The starting design was an 88-residue helical minibinder that laid its first and third helices against the minor outer membrane protein Omp16 of Candidatus Accumulibacter. All structures and effects on binding described here were computed, and none was measured.

Target sequence: MAQEQPARPPTSSVRQENAKPTPFLDEEARRTVYFSFDGTTIDSEGDEVLRQNALKLKENPQLVVILVGHTDNLGSAAYNLAVADRRTEAVSDRLRALGVARNQIRRQPVGSEKSSKLKCDSEACRRTMRRVELVYEWR

Starting binder sequence: EEKKEDKEEKKIRKKEIKVEKEFAKKLKKRLKRYIKDSEFSEENKKEAERKIKKLEEANPDDEDYEETILEIEEAVIEMEKYMLKKKQ

Computed backbone of the complex, before any changes:
């Protein structure tokens, strides 16, 4: 996340110097959109996540969401970077359709850089890696 | 190294190349946008043009394609940051 630090409020939150708390619940599932293998389609569960986050973004114009795109460890790094980009774009487009201002959205496709460090050897593990995380920062 | 090629593997790779080229096109478009910016310095224009040429010459099947794409993405991000700072 500047940015490979966990954006969630874990033990090392140096980049969380703003006094204001995040305007949304800390539960990771409420800030994560998952994807099928090689998919960029947002399903109904992902849509609900984005609707809730869009409400908070619209209520707080100084709040910025960073869309961190991940893939599993299958395929080349160049391909995975491109897939992550498409996923973050899909999420960004949906947030904008929900009324979130462009200047509140940043995209950071990471690809498989994180998942290649972890040996995901099952489909269940790989599913957890195919995601876009919504990480908040105050401006 | 590949021991045996599978028709399914070739089909998958062909689809991957399309997606990789789409991303490269997006990087090129971002670079071209900054070249058209009236506040973009001549030094930055030359750098952006060099990156565009590198993208146009890059082939997804080249062994260094991945490195090339990552290098250019990092450069585009840095250029965008520089332009924001310059405009203040």
């Amino acid at each position: 996340m500047a940015q490979e630090q966990p954006a969630r409020p874990p033990t090392s939150s140096v980049r969380q110097e703003n006094a204001k708390p995040t305007p949304f619940l800390d539960e990771e599932a409420r800030r994560t959109v998952y994807f099928s293998f090689d998919g960029t389609t947002i399903d109904s569960e992902g849509d609900e996540v984005l609707r809730q986050n869009a409400l908070k973004l619209k209520e707080n114009p100084q709040l910025v969401v960073i869309l961190v795109g991940h893939t599993d460890n299958l395929g080349s790094a160049a391909y995975n970077l491109a897939v992550a980009d498409r996923r973050t774009e899909a999420v960004s487009d949906r947030l904008r359709a929900l009324g979130v201002a462009r200047n509140q959205i940043r995209r950071q496709p990471v690809g498989s850089e994180k998942s290649s460090k972890l040996k995901c050897d099952s489909e269940a593990c790989r599913r957890t890696m195919r995601r876009v995380e919504l990480v908040y920062e105050w401006r | 190294e590949e021991k045996k090629e599978d028709k399914e593997e070739k089909k998958i790779r062909k689809k991957e190349i399309k997606v990789e080229k789409e991303f490269a096109k997006k990087l090129k478009k971002r670079l071209k946008r900054y070249i058209k910016d009236s506040e973009f310095s001549e030094e930055n224009k030359k750098e952006a043009e060099r990156k565009i040429k590198k993208l146009e010459e890059a082939n997804p099947d080249d062994e260094d394609y991945e490195e090339t794409i990552l290098e250019i993405e990092e450069a585009v991000i840095e250029m965008e940051k520089y332009m924001l700072k310059k405009k203040q």

The interface centred on the target helix running from Ala77 to Glu89. On the binder's first helix, Glu16, Val19 and Glu20 gathered around target Tyr79, and Phe23 lay on target Leu81, Ala82 and Asp85. Binder Glu22 formed a salt bridge with target Arg86, as did binder Lys26 with target Asp85 and Glu89. From the third helix, Tyr65, Glu66 and Leu70 covered target Ala77, Ala78 and Leu81. Every mutation below was made in the binder, and each variant was built on and compared with the best design so far.

The combination Val19Leu, Phe23Trp, Tyr65Trp and Glu73Met was predicted to be harmful. The variant had no reliable binding pose. Three side chains resting on the target helix had grown at once, so crowding was plausible, but no single mutation could be blamed.

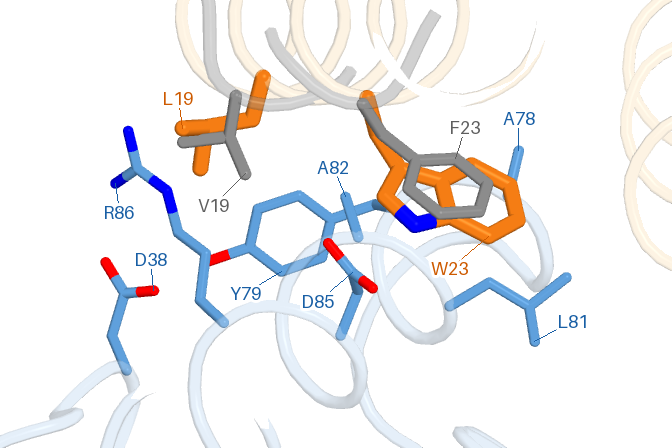
Phe23Trp and Val19Leu near target Tyr79, Leu81, Ala82 and Asp85, with old side chains in gray, new ones in orange and target residues in blue. Dashes in these pictures mark polar contacts in a single prediction; the text goes by what most predictions agree on, which may be fewer bonds.

Lys81Asp improved predicted binding. The lysine, on the third helix, had made no lasting contact, whereas the aspartate formed a salt bridge with Arg106 on a target strand. Reversing the charge apparently gave this arginine a complementary partner. The variant became the best design so far.

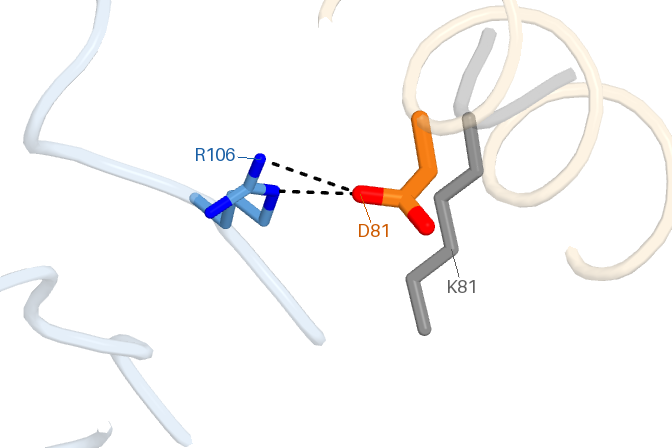
Lys81Asp beside target Arg106, with the old binder laid onto the new pose.

With Val19Met, Glu22Asp, Glu73Asp and Leu84Val, predicted affinity was lower. Met19 added target Val83 to the valine's contacts with Tyr79 and Arg86, and Asp22 kept the salt bridge to Arg86. Residue 73 shifted from target Pro109 to Leu81, while residue 84 left target Asn103 and only grazed Arg139. These exchanges did not clearly explain the decline.

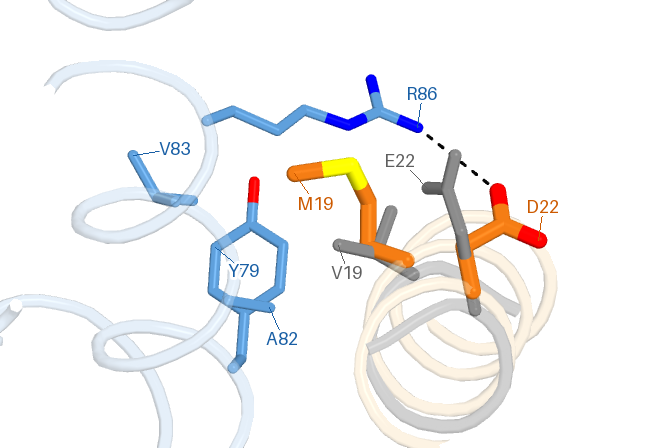
Val19Met and Glu22Asp near target Tyr79, Val83 and Arg86.

A variant carrying Glu20Gln, Glu22Gln, Phe23Ile and Glu73Val was predicted to bind much more weakly. It could not be placed on the target with confidence. It had given up the charge facing target Arg86 and the aromatic ring over target Leu81 and Ala82, either of which might have mattered.

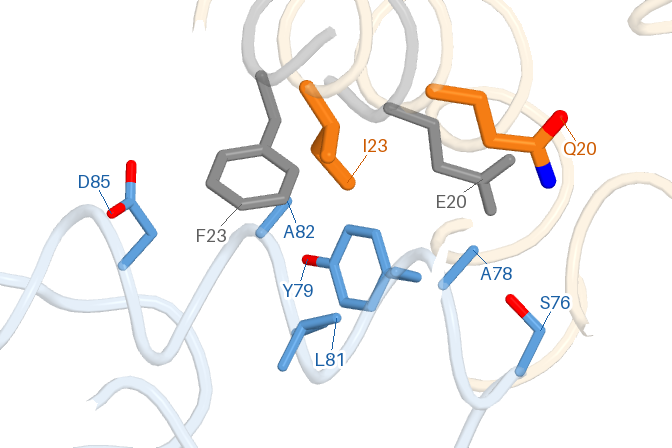
Glu20Gln and Phe23Ile near target Ser76, Tyr79, Leu81 and Ala82.

Gln88Met left predicted binding essentially unchanged. At the binder's C-terminus, a hydrogen bond to target Arg139 gave way to packing against Val64 and Arg139. The trade appeared even, and the glutamine was retained.

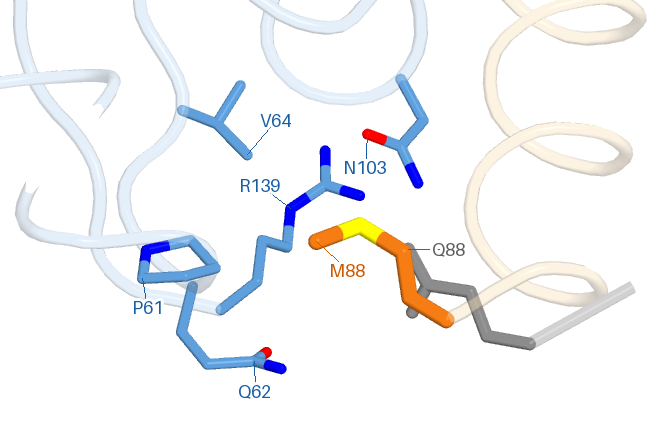
Gln88Met near target Val64 and Arg139.

Glu16Asp was predicted to be very harmful. The glutamate had leaned on target Tyr79, and with aspartate no dependable pose remained. Aspartate keeps the charge but is one methylene shorter and less suited to helices, so reach or helix stability may have suffered.

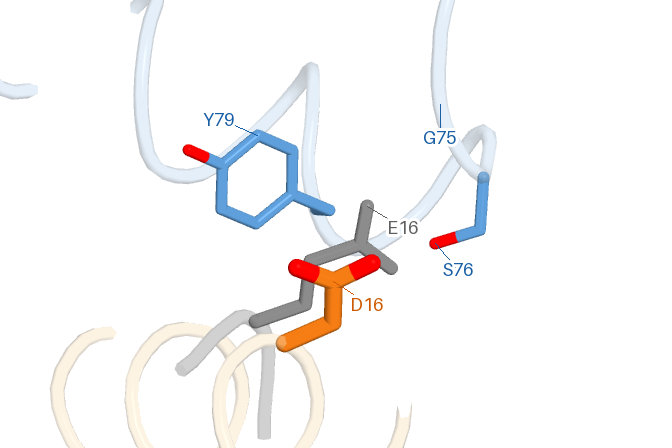
Glu16Asp near target Gly75, Ser76 and Tyr79.

Together, Lys26Phe, Arg30Asn, Glu66Leu and Asp81Thr greatly reduced predicted binding. The complex became uncertain. Although the set removed a possible repulsion between binder Arg30 and target Arg107, it also removed the charges that had paired with target Asp85, Glu89 and Arg106, probably a greater cost.

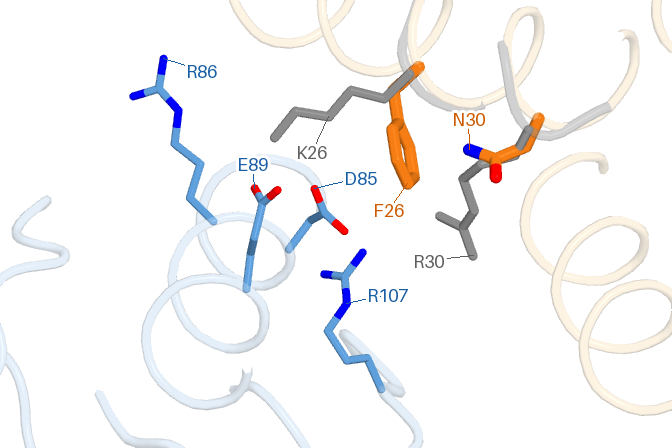
Lys26Phe and Arg30Asn near target Asp85, Glu89 and Arg107, with the variant laid onto the earlier design's pose.

Predicted affinity was also far lower with Glu20Gln, Glu22Arg, Glu66Met and Leu84Phe. No convincing docked arrangement emerged. Glu22Arg put a positive charge where an acid had paired with target Arg86, making repulsion one candidate cause among the four changes.

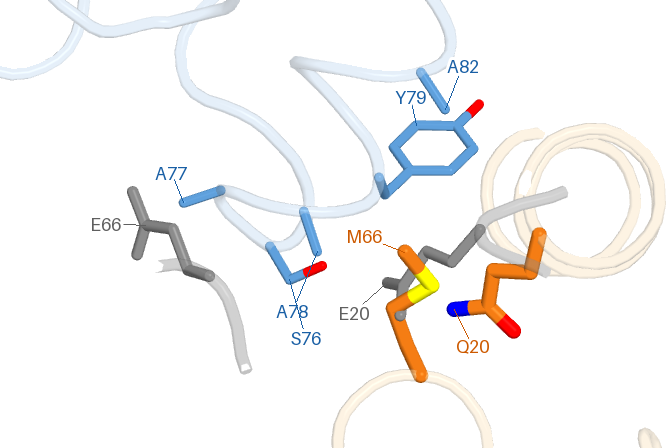
Glu20Gln and Glu66Met near target Ser76, Ala77, Ala78 and Tyr79.

Glu16Gln was predicted to be harmless, though it brought no clear gain and was not kept. Glutamine packed on target Tyr79 as glutamate had, and binder Glu73 picked up a contact with target Leu81. Set beside Glu16Asp, this suggested that length mattered more than charge at position 16.

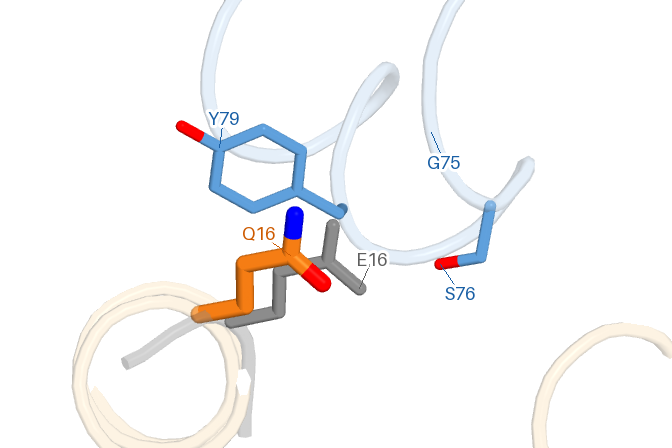
Glu16Gln near target Ser76 and Tyr79.

Val19Gln was predicted to diminish binding sharply. Valine had nestled against target Tyr79 and Arg86, and the glutamine variant lacked a well-defined pose. Since the similarly long methionine had preserved a pose, the polar amide seemed a likelier problem than size.

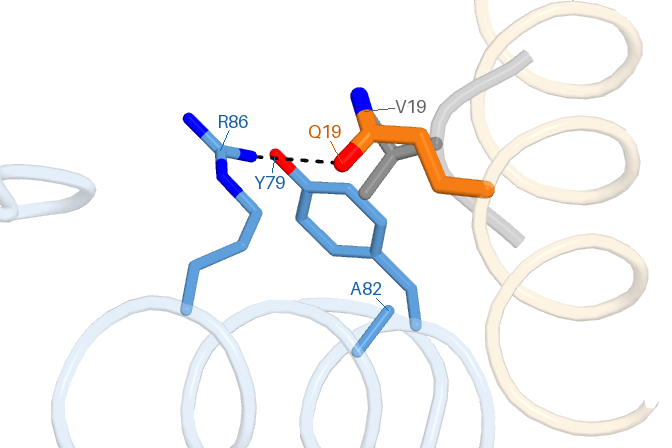
Val19Gln near target Tyr79, Ala82 and Arg86.

Combining Glu16Lys, Glu20Ile, Glu22Asp and Lys26Ile reduced predicted binding severely. The binder's placement was no longer reliable. Two residues touching target Tyr79 had changed, and Ile26 could not form salt bridges with target Asp85 and Glu89, but the individual effects were inseparable.

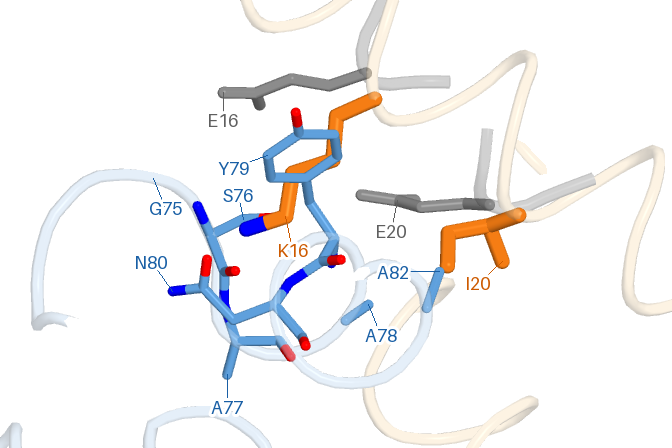
Glu20Ile and Glu16Lys near target Ser76, Ala78 and Tyr79, with the variant laid onto the earlier design's pose.

The Glu20Asn variant was predicted to bind far more weakly. Glu20 had packed on target Ala78 and Tyr79 and hydrogen-bonded to Ser76 and the Tyr79 backbone. Asparagine, which gave no trustworthy pose, was perhaps too short to reproduce those bonds and too polar to compensate by packing.

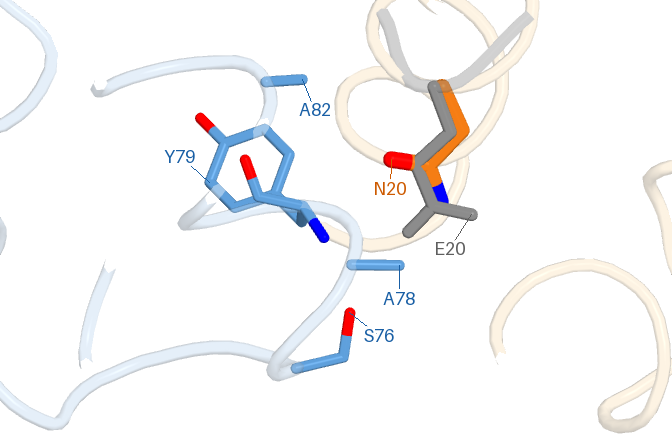
Glu20Asn near target Ser76, Ala78 and Tyr79.

For Lys26Tyr, predicted affinity was much lower. A neutral ring could not replace the lysine's salt bridges to target Asp85 and Glu89, and the pose became doubtful. This single mutation suggested that the acidic patch needed a positive partner.

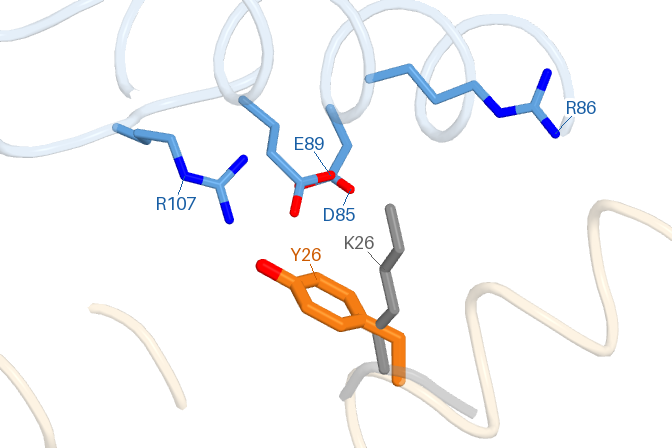
Lys26Tyr near target Asp85 and Glu89, with the variant laid onto the earlier design's pose.

Glu20Trp was predicted to be strongly harmful. No credible complex was obtained. The large, rigid indole may have been too bulky for the space that glutamate had occupied against target Ser76, Ala78 and Tyr79.

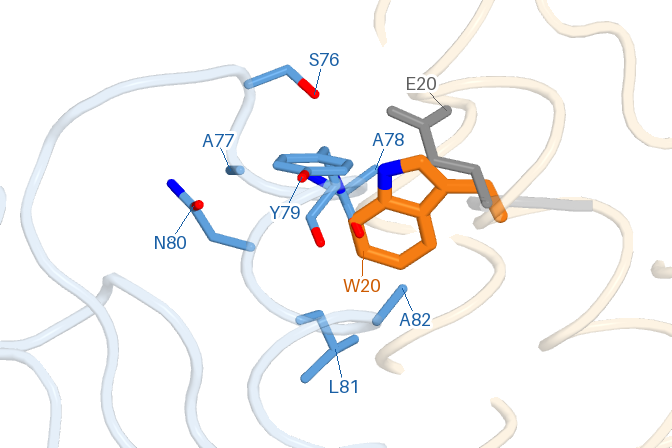
Glu20Trp near target Ser76, Ala78 and Tyr79, with the variant laid onto the earlier design's pose.

With Ile77Lys, predicted binding was about the same. Isoleucine had only brushed target Arg107, Gln108 and Pro109, and lysine brushed Pro109 alone. Binder Arg30 also ceased to lie close to target Arg107. Position 77 seemed too peripheral to matter much, and the mutation was not adopted.

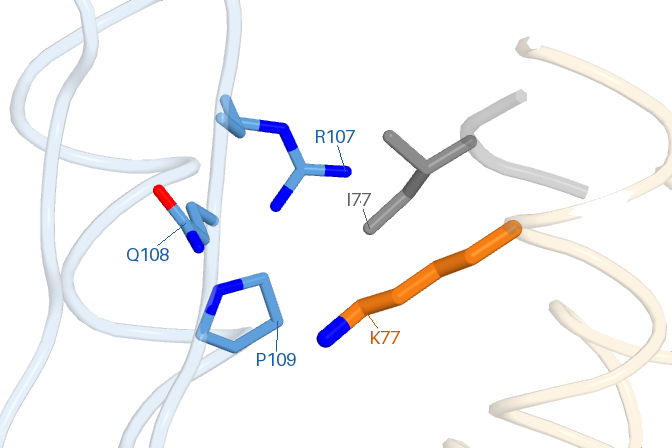
Ile77Lys near target Arg107, Gln108 and Pro109.

The set Val19Gln, Phe23Leu, Lys26Arg and Gln88Arg was predicted to diminish binding greatly. Its pose was unresolved. Val19Gln had done the same alone, so the result said little about leucine at position 23 or about whether arginine could serve target Asp85 and Glu89.

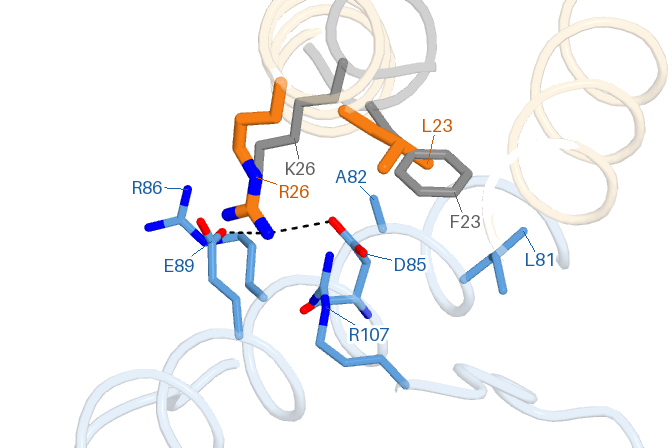
Lys26Arg and Phe23Leu near target Leu81, Ala82, Asp85 and Glu89.

Phe23Lys greatly reduced predicted binding. The phenyl ring had covered target Leu81, Ala82 and Asp85, and the lysine variant found no secure placement. Despite the nearby acid, this site appeared to need a broad nonpolar face more than a positive charge.

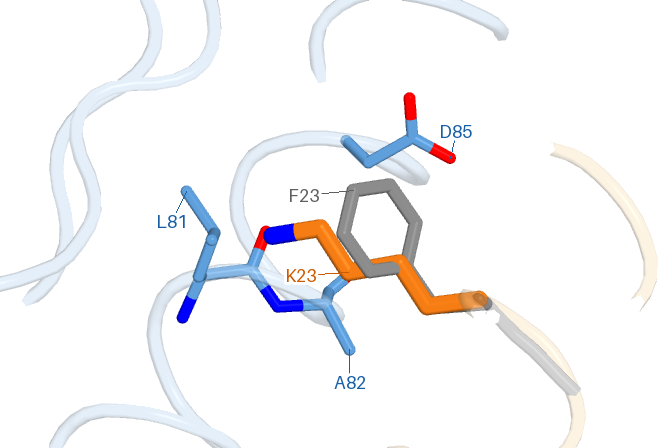
Phe23Lys near target Leu81, Ala82 and Asp85, with the variant laid onto the earlier design's pose.

On its own, Glu20Ile was predicted to boost binding. Isoleucine gave up the glutamate's hydrogen bonds but still packed on target Ala78 and Tyr79. Binder Glu66 took over hydrogen bonding to target Ser76 while losing contact with Ala77, binder Leu70 settled on target Ala77 and Ala78, and binder Tyr65 left Ala78. A compact hydrophobic residue probably fitted here without the cost of burying a charge or the bulk of tryptophan. The earlier combination containing Glu20Ile had thus concealed its benefit. This variant became the best design so far.

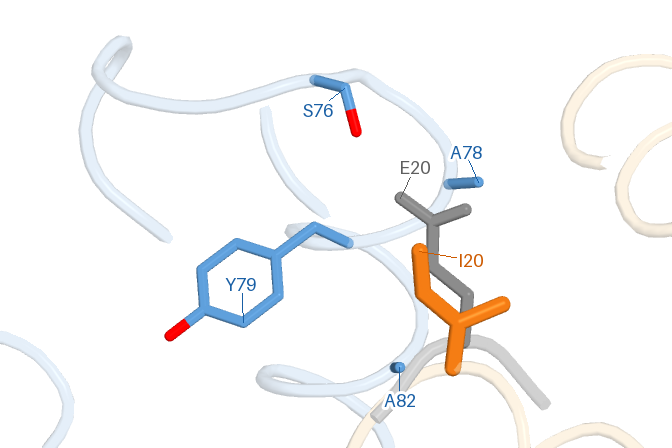
Glu20Ile near target Ser76, Ala78 and Tyr79.

Adding Val19Ala, Leu70Val, Glu73Asn and Leu84Glu was predicted to be helpful. Ala19 kept contact with target Tyr79 but not Ala82 or Arg86, and Val70 lay on target Ala77 and Leu81 instead of Ala77 and Ala78. Asn73 stayed on target Leu81 and added a hydrogen bond to the Pro109 backbone, while Glu84 packed on target Arg106, which leucine had scarcely reached. Elsewhere, binder Phe23 gained contact with target Pro109, binder Ile69 with target Ala78, and binder Arg30 hydrogen-bonded to the target Arg107 backbone. Smaller side chains may have let the helices sit closer, although no mutation could be credited individually. All four were kept.

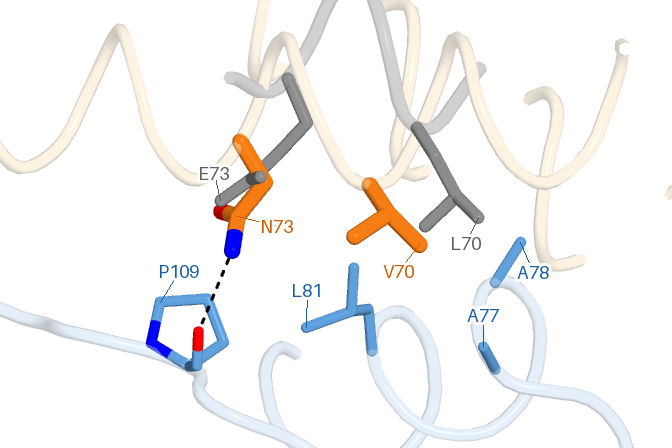
Leu70Val and Glu73Asn near target Ala77, Ala78, Leu81 and Pro109.

That variant was the best overall, carrying Val19Ala, Glu20Ile, Leu70Val, Glu73Asn, Lys81Asp and Leu84Glu. It was predicted to bind much more tightly than the starting design, with a confidently modelled interface.

Final binder sequence: EEKKEDKEEKKIRKKEIKAIKEFAKKLKKRLKRYIKDSEFSEENKKEAERKIKKLEEANPDDEDYEETIVEINEAVIEMEDYMEKKKQ

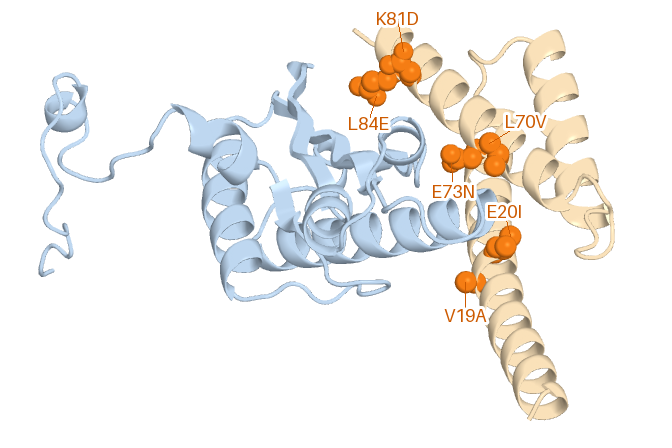
The whole final complex, with the target in pale blue, the binder in pale orange and side chains that differ from the start as orange spheres.

Overall, the predictions favored close, mostly nonpolar packing on target Ala77, Ala78, Tyr79, Leu81 and Ala82. In the binder, this meant a side chain of glutamate or glutamine length at position 16, a small nonpolar one at 19, isoleucine at 20 and phenylalanine at 23, supported by Ile69 and Val70. Around this core, the favored designs kept an acid at 22 facing target Arg86 and lysine at 26 facing target Asp85 and Glu89. Binder Glu66 hydrogen-bonded to target Ser76, and binder Arg30 and Asn73 to the backbone of the neighbouring target strand.

The predictions also favored an acidic residue near target Arg106, although in the final model binder Asp81 had lost its salt bridge and lay near the like-charged target Glu137, with binder Glu84 against Arg106. Binder positions 77 and 88 tolerated the substitutions tried. The clearest changes to avoid, by these predictions, were shortening residue 16 to aspartate, placing glutamine at 19, asparagine or tryptophan at 20, or lysine at 23, and replacing the positive charge at 26 with a neutral ring.